User: The target is an archease domain-containing protein from a Thermotogota bacterium.

Target sequence: MSRKAKKVIRIEEVEHTADIRLRLCVEEIQEFYLGVVEAMRYLTGVEALSKAETVISLKLEGRLEDQIFDLGNELIFQLSRGFFPIALSKIGSELKVELGRVVQHPTVELKALTYHELKVTAFPNGFCTYLIFDV

Starting antibody Fv, with VH and VL each numbered sequentially: VH: EVQLVESGGGLVQPGGSLRLSCAASGFSISLSSIHWVRQAPGKGLEWVAVVKIWTGKTNYADSVKGRFTISADTSKNTAYLQMNSLRAEDTAVYYCSRVLGYVIGSVQYWGQGTLVTVSS VL: DIQMTQSPSSLSASVGDRVTITCRASQDIFYDLAWYQQKPGKAPKLLIYSDDKRQSGVPSRFSGSRSGTDFTLTISSLQPEDFATYYCQQHDFSGSFSTFGQGTKVEIK

Here is the predicted structure of the unmutated complex.
Amino acid sequence: MSRKAKKVIRIEEVEHTADIRLRLCVEEIQEFYLGVVEAMRYLTGVEALSKAETVISLKLEGRLEDQIFDLGNELIFQLSRGFFPIALSKIGSELKVELGRVVQHPTVELKALTYHELKVTAFPNGFCTYLIFDV
Amino acid sequence: EVQLVESGGGLVQPGGSLRLSCAASGFSISLSSIHWVRQAPGKGLEWVAVVKIWTGKTNYADSVKGRFTISADTSKNTAYLQMNSLRAEDTAVYYCSRVLGYVIGSVQYWGQGTLVTVSS
Amino acid sequence: DIQMTQSPSSLSASVGDRVTITCRASQDIFYDLAWYQQKPGKAPKLLIYSDDKRQSGVPSRFSGSRSGTDFTLTISSLQPEDFATYYCQQHDFSGSFSTFGQGTKVEIK
């Protein structure tokens, strides 16, 4: 019996400005936080040490799209400081992010995650949004 | 540098048990999917199991379901494959690999493998 | 479950030949597909990820492409070091499952 079809992240370079566009799909809403981390690792090739150097907390405010936007832009900032996530924990309305020191530096410099096309859409087997990064 | 090192392979009789380890260094497995893939002598690659560490979700190939258990200990940055009720057809080199589960389904890093031989 | 049917199971070719290997997925869904090279006694080596992206250090003679559920690895001009077995791999989007093709052995003619 066939497995149900699942959506896969496909990278689409649509405009030849300083933008990168990808589609992130998850089975459950809370997977979007890990999905943002995975998308950034995919785009940049970054790796960090498994020992937490520091910890930050993000207040998860507004709609899910706002939370994804805030997380993405916070992680871009932390990456510019040489840190990247090694663990995530959601505790109520806060996301605890354990950060490790980068040892495999990004091959692409991300400047911002934009609101452009950032809209979580429900599907029978999951949820998807586009993520558009300025580079 | 990013590394995965498998250990725990060896010779075992049918019906026996082994526990394989996959020790990671240079990255945290906390946000990774760790897979086990095996290759019987002279045969192709066969996917065995996955643990999606952040969610705790696991899955297994039908050929090992009920006999093998995949797990991880993030404090040791190590994944494990507990293999019970071993059969001759489980004889293979076992590789662990790291995959970005939500974005890309491709294997980015492989270990060197550990040999499991199931023989009377 | 998604089946990956790889063809041919083996082929013979000469240095300089253009070689094409195909994987077909049993379902028309979105996936990323990878290609690996494996030489005897060694672990598989990633060649192509995300359908058509070459891994760092992989020669430009290797290319990947996709048309619907058909995925192709092409070696534009076969070199002596390219005689090996090649595998395609897909991962289910949910991360709960993965499948390899059966492999294609490329042999010297």

Advisor: All structures and effects on binding here are a prediction model's plausible guesses, not measurements.

User: What does VH Val103 to Ile, in CDR-H3, do?

Advisor: The starting design has no reliable pose, so the valine has no assignable contacts. Predicted binding is unchanged. An extra methylene leaves the placement just as uncertain, and the starting design remains the parent.

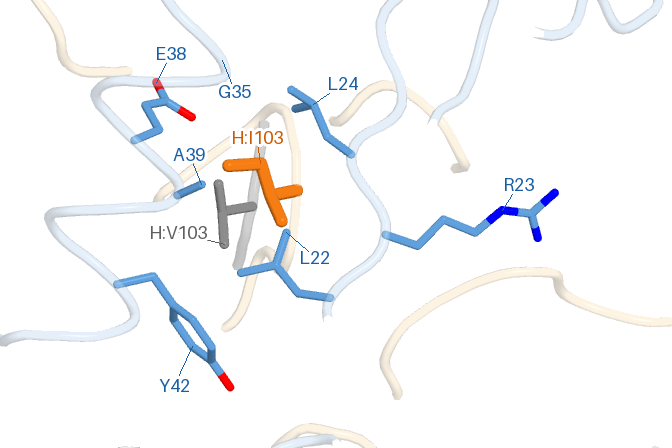
VH Val103 to Ile near target Leu24, Glu38 and Tyr42, with the old side chain gray, the new one orange and the target blue. The close-ups each come from a single predicted structure, whose polar contacts are dashed; the text goes by what most predictions agree on, which may be fewer bonds.

User: What about VH Leu31 to Ile in CDR-H1, together with VH Gly105 to Pro in CDR-H3?

Advisor: Neither original residue has defined contacts. The modelled interface improves greatly, and this mutant becomes the parent. VH Ile31 rests on a hydrophobic patch of target Leu34, Ile86, Ala87 and Leu88, while VH Pro105 makes no consistent contact. Isoleucine may fit the patch better, or proline may stiffen its loop; their contributions cannot be separated.

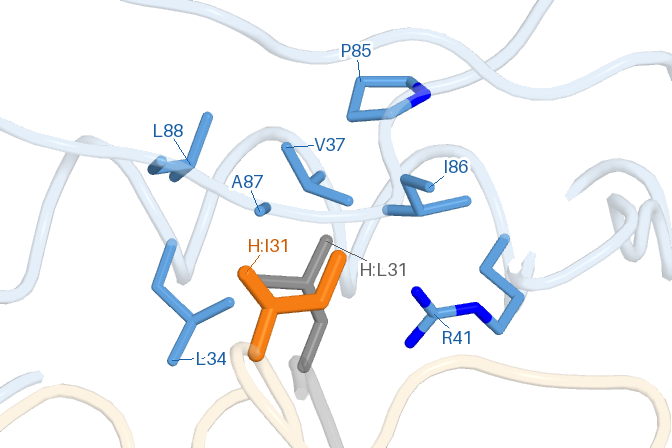
VH Leu31 to Ile, with target Leu34, Ile86, Ala87 and Leu88.

User: How does VH Tyr102 to Val fare?

Advisor: This CDR-H3 tyrosine lies against target Val26, Glu31, Leu34, Gly35 and Glu38. It hydrogen-bonds to target Glu31, and its backbone bonds to target Glu38 and the Cys25 backbone. The mutant scores far below the parent and has no dependable pose. Valine is probably too short to fill this space between helix and strand, and it lacks the hydroxyl.

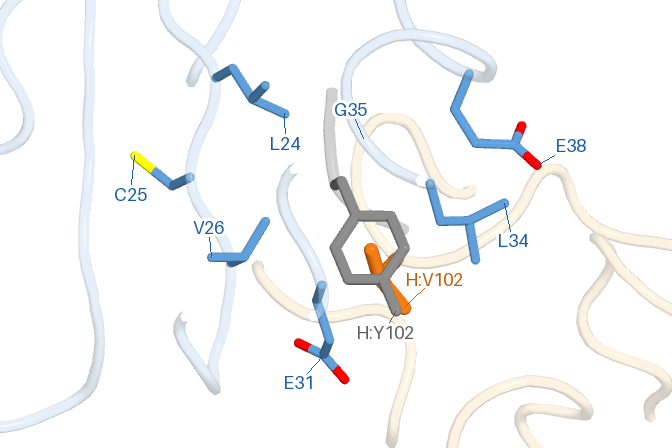
VH Tyr102 to Val, with target Cys25, Val26, Glu31, Leu34 and Glu38.

User: And next door, VH Gly101 to Arg?

Advisor: The glycine's backbone hydrogen-bonds to target Glu38. The mutation is predicted to impair binding severely, and the pose becomes uncertain. Although arginine could in principle pair with the glutamate, its long, charged side chain may be hard to accommodate here.

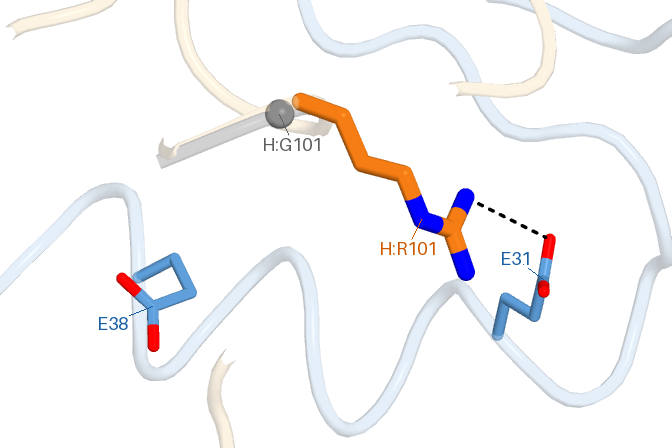
VH Gly101 to Arg, with target Glu31 and Glu38.

User: What happens with VH Ser28 to Asn plus VH Arg98 to Thr?

Advisor: The CDR-H1 serine touches target Ser50 and Ile86, hydrogen-bonding to the latter's backbone. The CDR-H3 arginine forms a salt bridge with target Glu47, despite sitting near the like-charged target Arg41. The modelled interface deteriorates sharply, leaving no trustworthy pose. Threonine cannot make that bridge and asparagine may disturb the hydrogen bond, so either could be responsible.

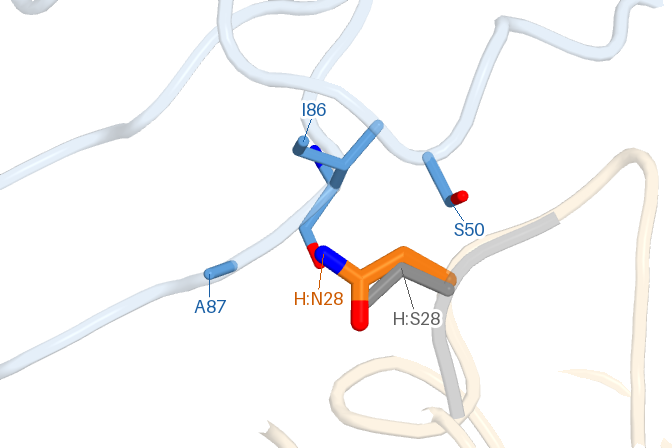
VH Ser28 to Asn, overlaid on the parent's pose, with target Ser50, Ile86 and Ala87.

User: Suppose VH Ser28 to Tyr is paired with VH Tyr102 to Asn?

Advisor: These are the serine beside target Ile86 and the tyrosine between helix and strand. Predicted binding is greatly reduced, with no clear placement. Losing the ring at VH 102 could suffice, as the valine mutant suggests, so the effect of tyrosine at VH 28 is unknown.

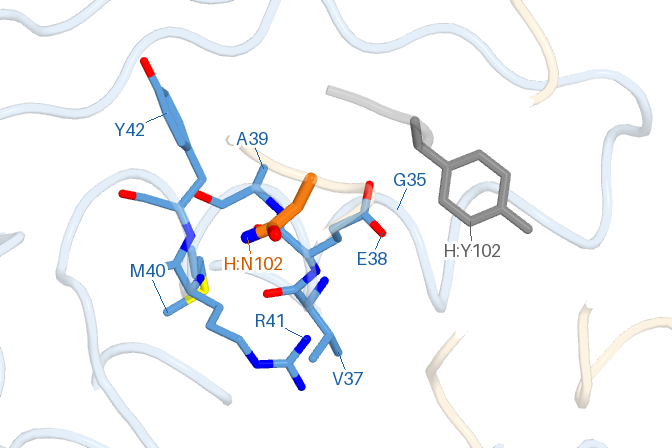
VH Tyr102 to Asn, overlaid on the parent's pose, with target Gly35, Glu38 and Tyr42.

User: What does VH Gln108 to Phe do?

Advisor: This CDR-H3 glutamine has no persistent target contact in the parent. The mutant scores far lower and loses its defined pose. The contacts do not explain why, though an aromatic ring might alter the loop's shape.

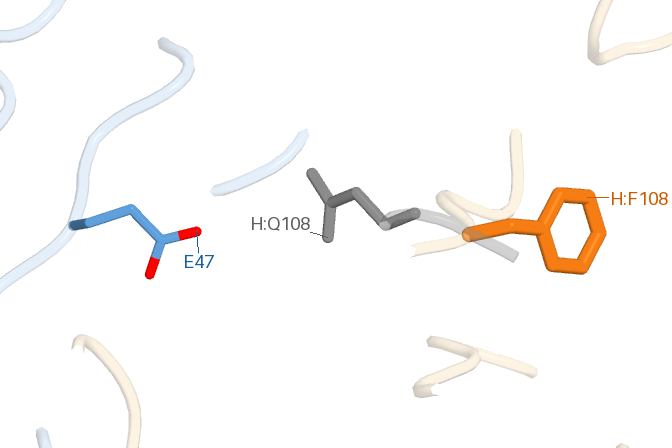
VH Gln108 to Phe, overlaid on the parent's pose, with target Glu47.

User: Back at the glycine, how about VH Gly101 to Gln?

Advisor: Its contact is still the backbone hydrogen bond to target Glu38. This mutation is expected to enhance affinity substantially and is carried into the parent. The pose shifts, and the glutamine keeps that bond without adding contacts, so the gain has no obvious explanation. A neutral side chain may steady the loop without arginine's extra bulk and charge.

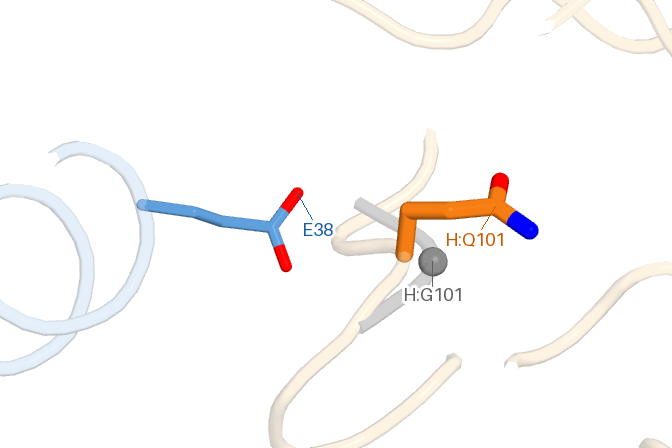
VH Gly101 to Gln, with target Glu38.

User: In CDR-H2, what is the effect of VH Thr55 to His?

Advisor: The threonine sits against target Glu31. With histidine, the modelled interface deteriorates markedly and the pose is no longer reliable. The ring may be too large for this spot beside the helix.

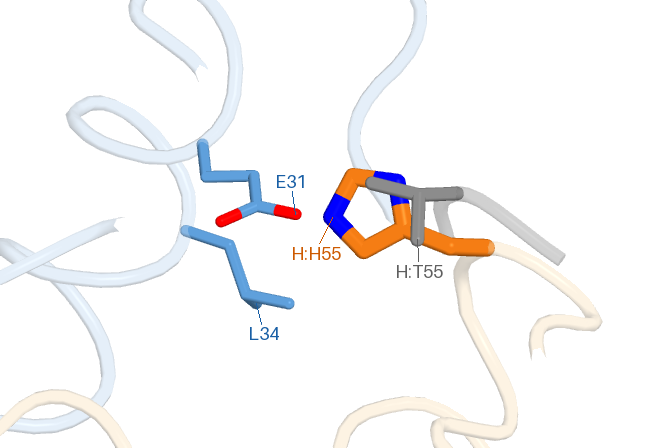
VH Thr55 to His, with target Glu31 and Leu34.

User: And its neighbor, VH Trp54 to Met?

Advisor: The tryptophan contacts target Gln30, Leu34 and Leu88 and hydrogen-bonds to the Leu88 backbone. Methionine is predicted to impair binding heavily, and no firm pose emerges. Though hydrophobic, its flexible chain probably cannot replace a flat ring against the two leucines.

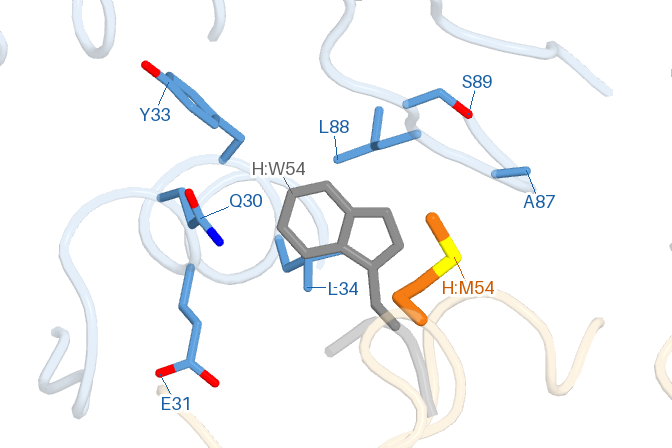
VH Trp54 to Met, with target Gln30, Leu34 and Leu88.

User: What about VH Arg98 to Leu on its own?

Advisor: The arginine still pairs with target Glu47, close to target Arg41. This mutation is expected to reduce affinity greatly, and the placement becomes doubtful. The salt bridge apparently outweighs any repulsion, which also fits the double mutant containing threonine here.

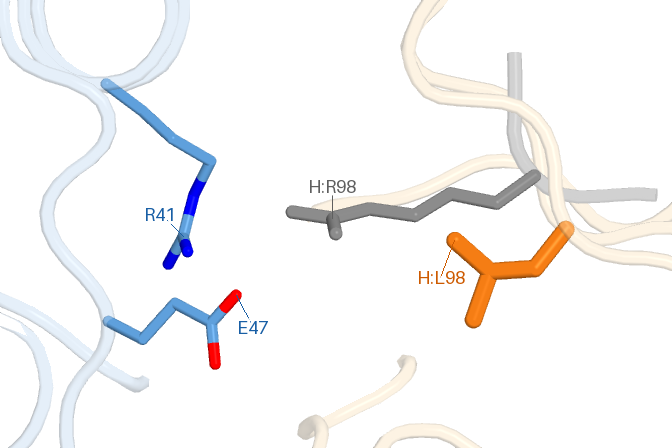
VH Arg98 to Leu, with target Arg41 and Glu47.

User: How does VH Phe27 to His, in CDR-H1, turn out?

Advisor: The phenylalanine only grazes target Glu47, Ala48 and Ser50. The mutant scores far below the parent. In a shifted pose, the histidine rests on target Glu47. VH Ile31 and VH Ile104 gain backbone hydrogen bonds to target Arg41 and Arg23 respectively, and VL Phe30 meets target Phe123. However, VH Ser28 loses its hold on target Ile86, and VH Val2 leaves target Glu47. Phenylalanine may matter mainly by supporting its loop.

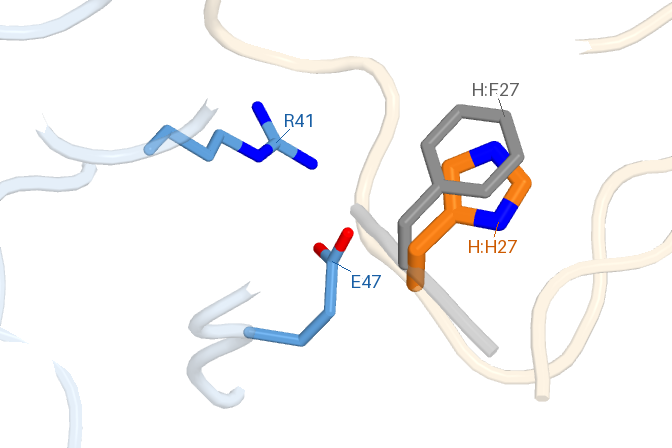
VH Phe27 to His, with the parent overlaid on the new pose, beside target Arg41 and Glu47.

User: In CDR-L3, what does VL Phe93 to Leu do?

Advisor: The phenylalanine lies on target Cys25, Glu27, Asn125 and Gly126. Predicted binding is essentially unchanged, and the parent keeps phenylalanine. Leucine retains all those contacts except target Glu27, suggesting that hydrophobic bulk is enough here.

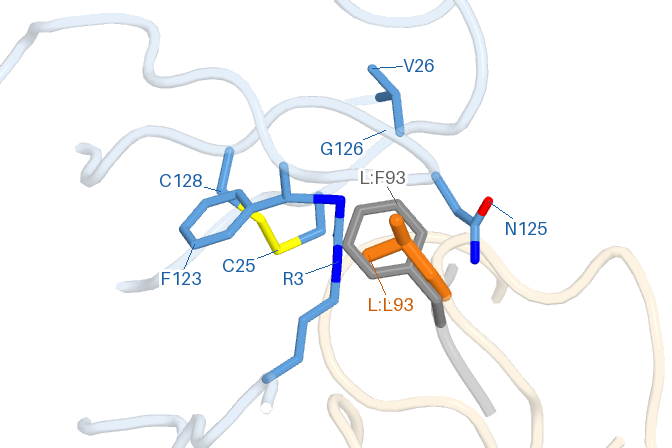
VL Phe93 to Leu, with target Cys25, Asn125 and Gly126.

User: And VH Trp54 to Phe?

Advisor: The tryptophan still touches target Gln30, Leu34 and Leu88, with its hydrogen bond to the Leu88 backbone. The modelled interface improves, and the mutation is kept. Phenylalanine covers both leucines without that bond. VH Ser30 trades a hydrogen bond to the target Ile86 backbone for contact with target Ala87, while VH Thr55 reaches target Gln30 and VH Val103 meets target Leu24. The smaller ring may let its neighbors settle closer while keeping the flat face that methionine lacks.

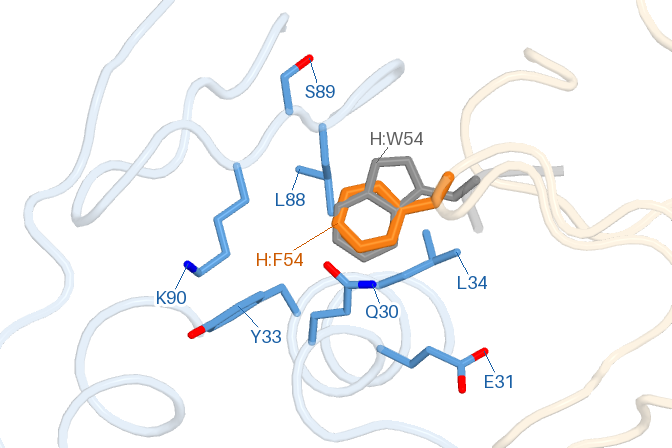
VH Trp54 to Phe, with target Gln30, Leu34 and Leu88.

User: Which design is best overall?

Advisor: The one combining VH Leu31 to Ile, Trp54 to Phe, Gly101 to Gln and Gly105 to Pro. It scores far above the start and has a confidently modelled interface.

Its sequence: VH: EVQLVESGGGLVQPGGSLRLSCAASGFSISISSIHWVRQAPGKGLEWVAVVKIFTGKTNYADSVKGRFTISADTSKNTAYLQMNSLRAEDTAVYYCSRVLQYVIPSVQYWGQGTLVTVSS VL: DIQMTQSPSSLSASVGDRVTITCRASQDIFYDLAWYQQKPGKAPKLLIYSDDKRQSGVPSRFSGSRSGTDFTLTISSLQPEDFATYYCQQHDFSGSFSTFGQGTKVEIK

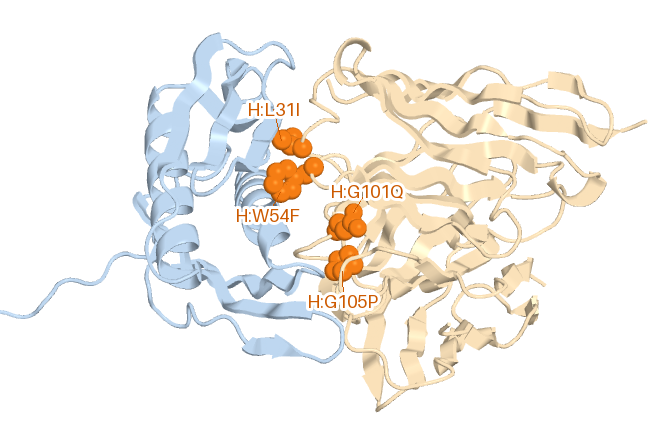
The final complex, with the target pale blue, the binder pale orange and the mutated side chains as orange spheres.

User: What does this target want from a binder?

Advisor: The predictions favor tyrosine at VH 102, between the target's helix and strand, and glutamine at VH 101, with the CDR-H3 backbone bonding to target Glu38. The hydrophobic patch around target Leu34 and Leu88 suits an aromatic ring at VH 54, preferably phenylalanine, and isoleucine at VH 31, though that arrives only alongside VH Pro105. VL 93 accepts phenylalanine or leucine.

Around this core, the predictions favor VH Arg98 facing target Glu47. The final model also pairs VH Lys52 with target Glu27 and Glu31, VH Lys57 with target Glu28, and VL Asp32 with target Arg23, although no mutant probes these bridges.

They argue against shrinking VH Tyr102, removing the charge at VH 98, or placing arginine at VH 101, methionine at VH 54 or histidine at VH 55. VH Phe27 and VH Gln108 also seem worth keeping, despite their sparse target contact.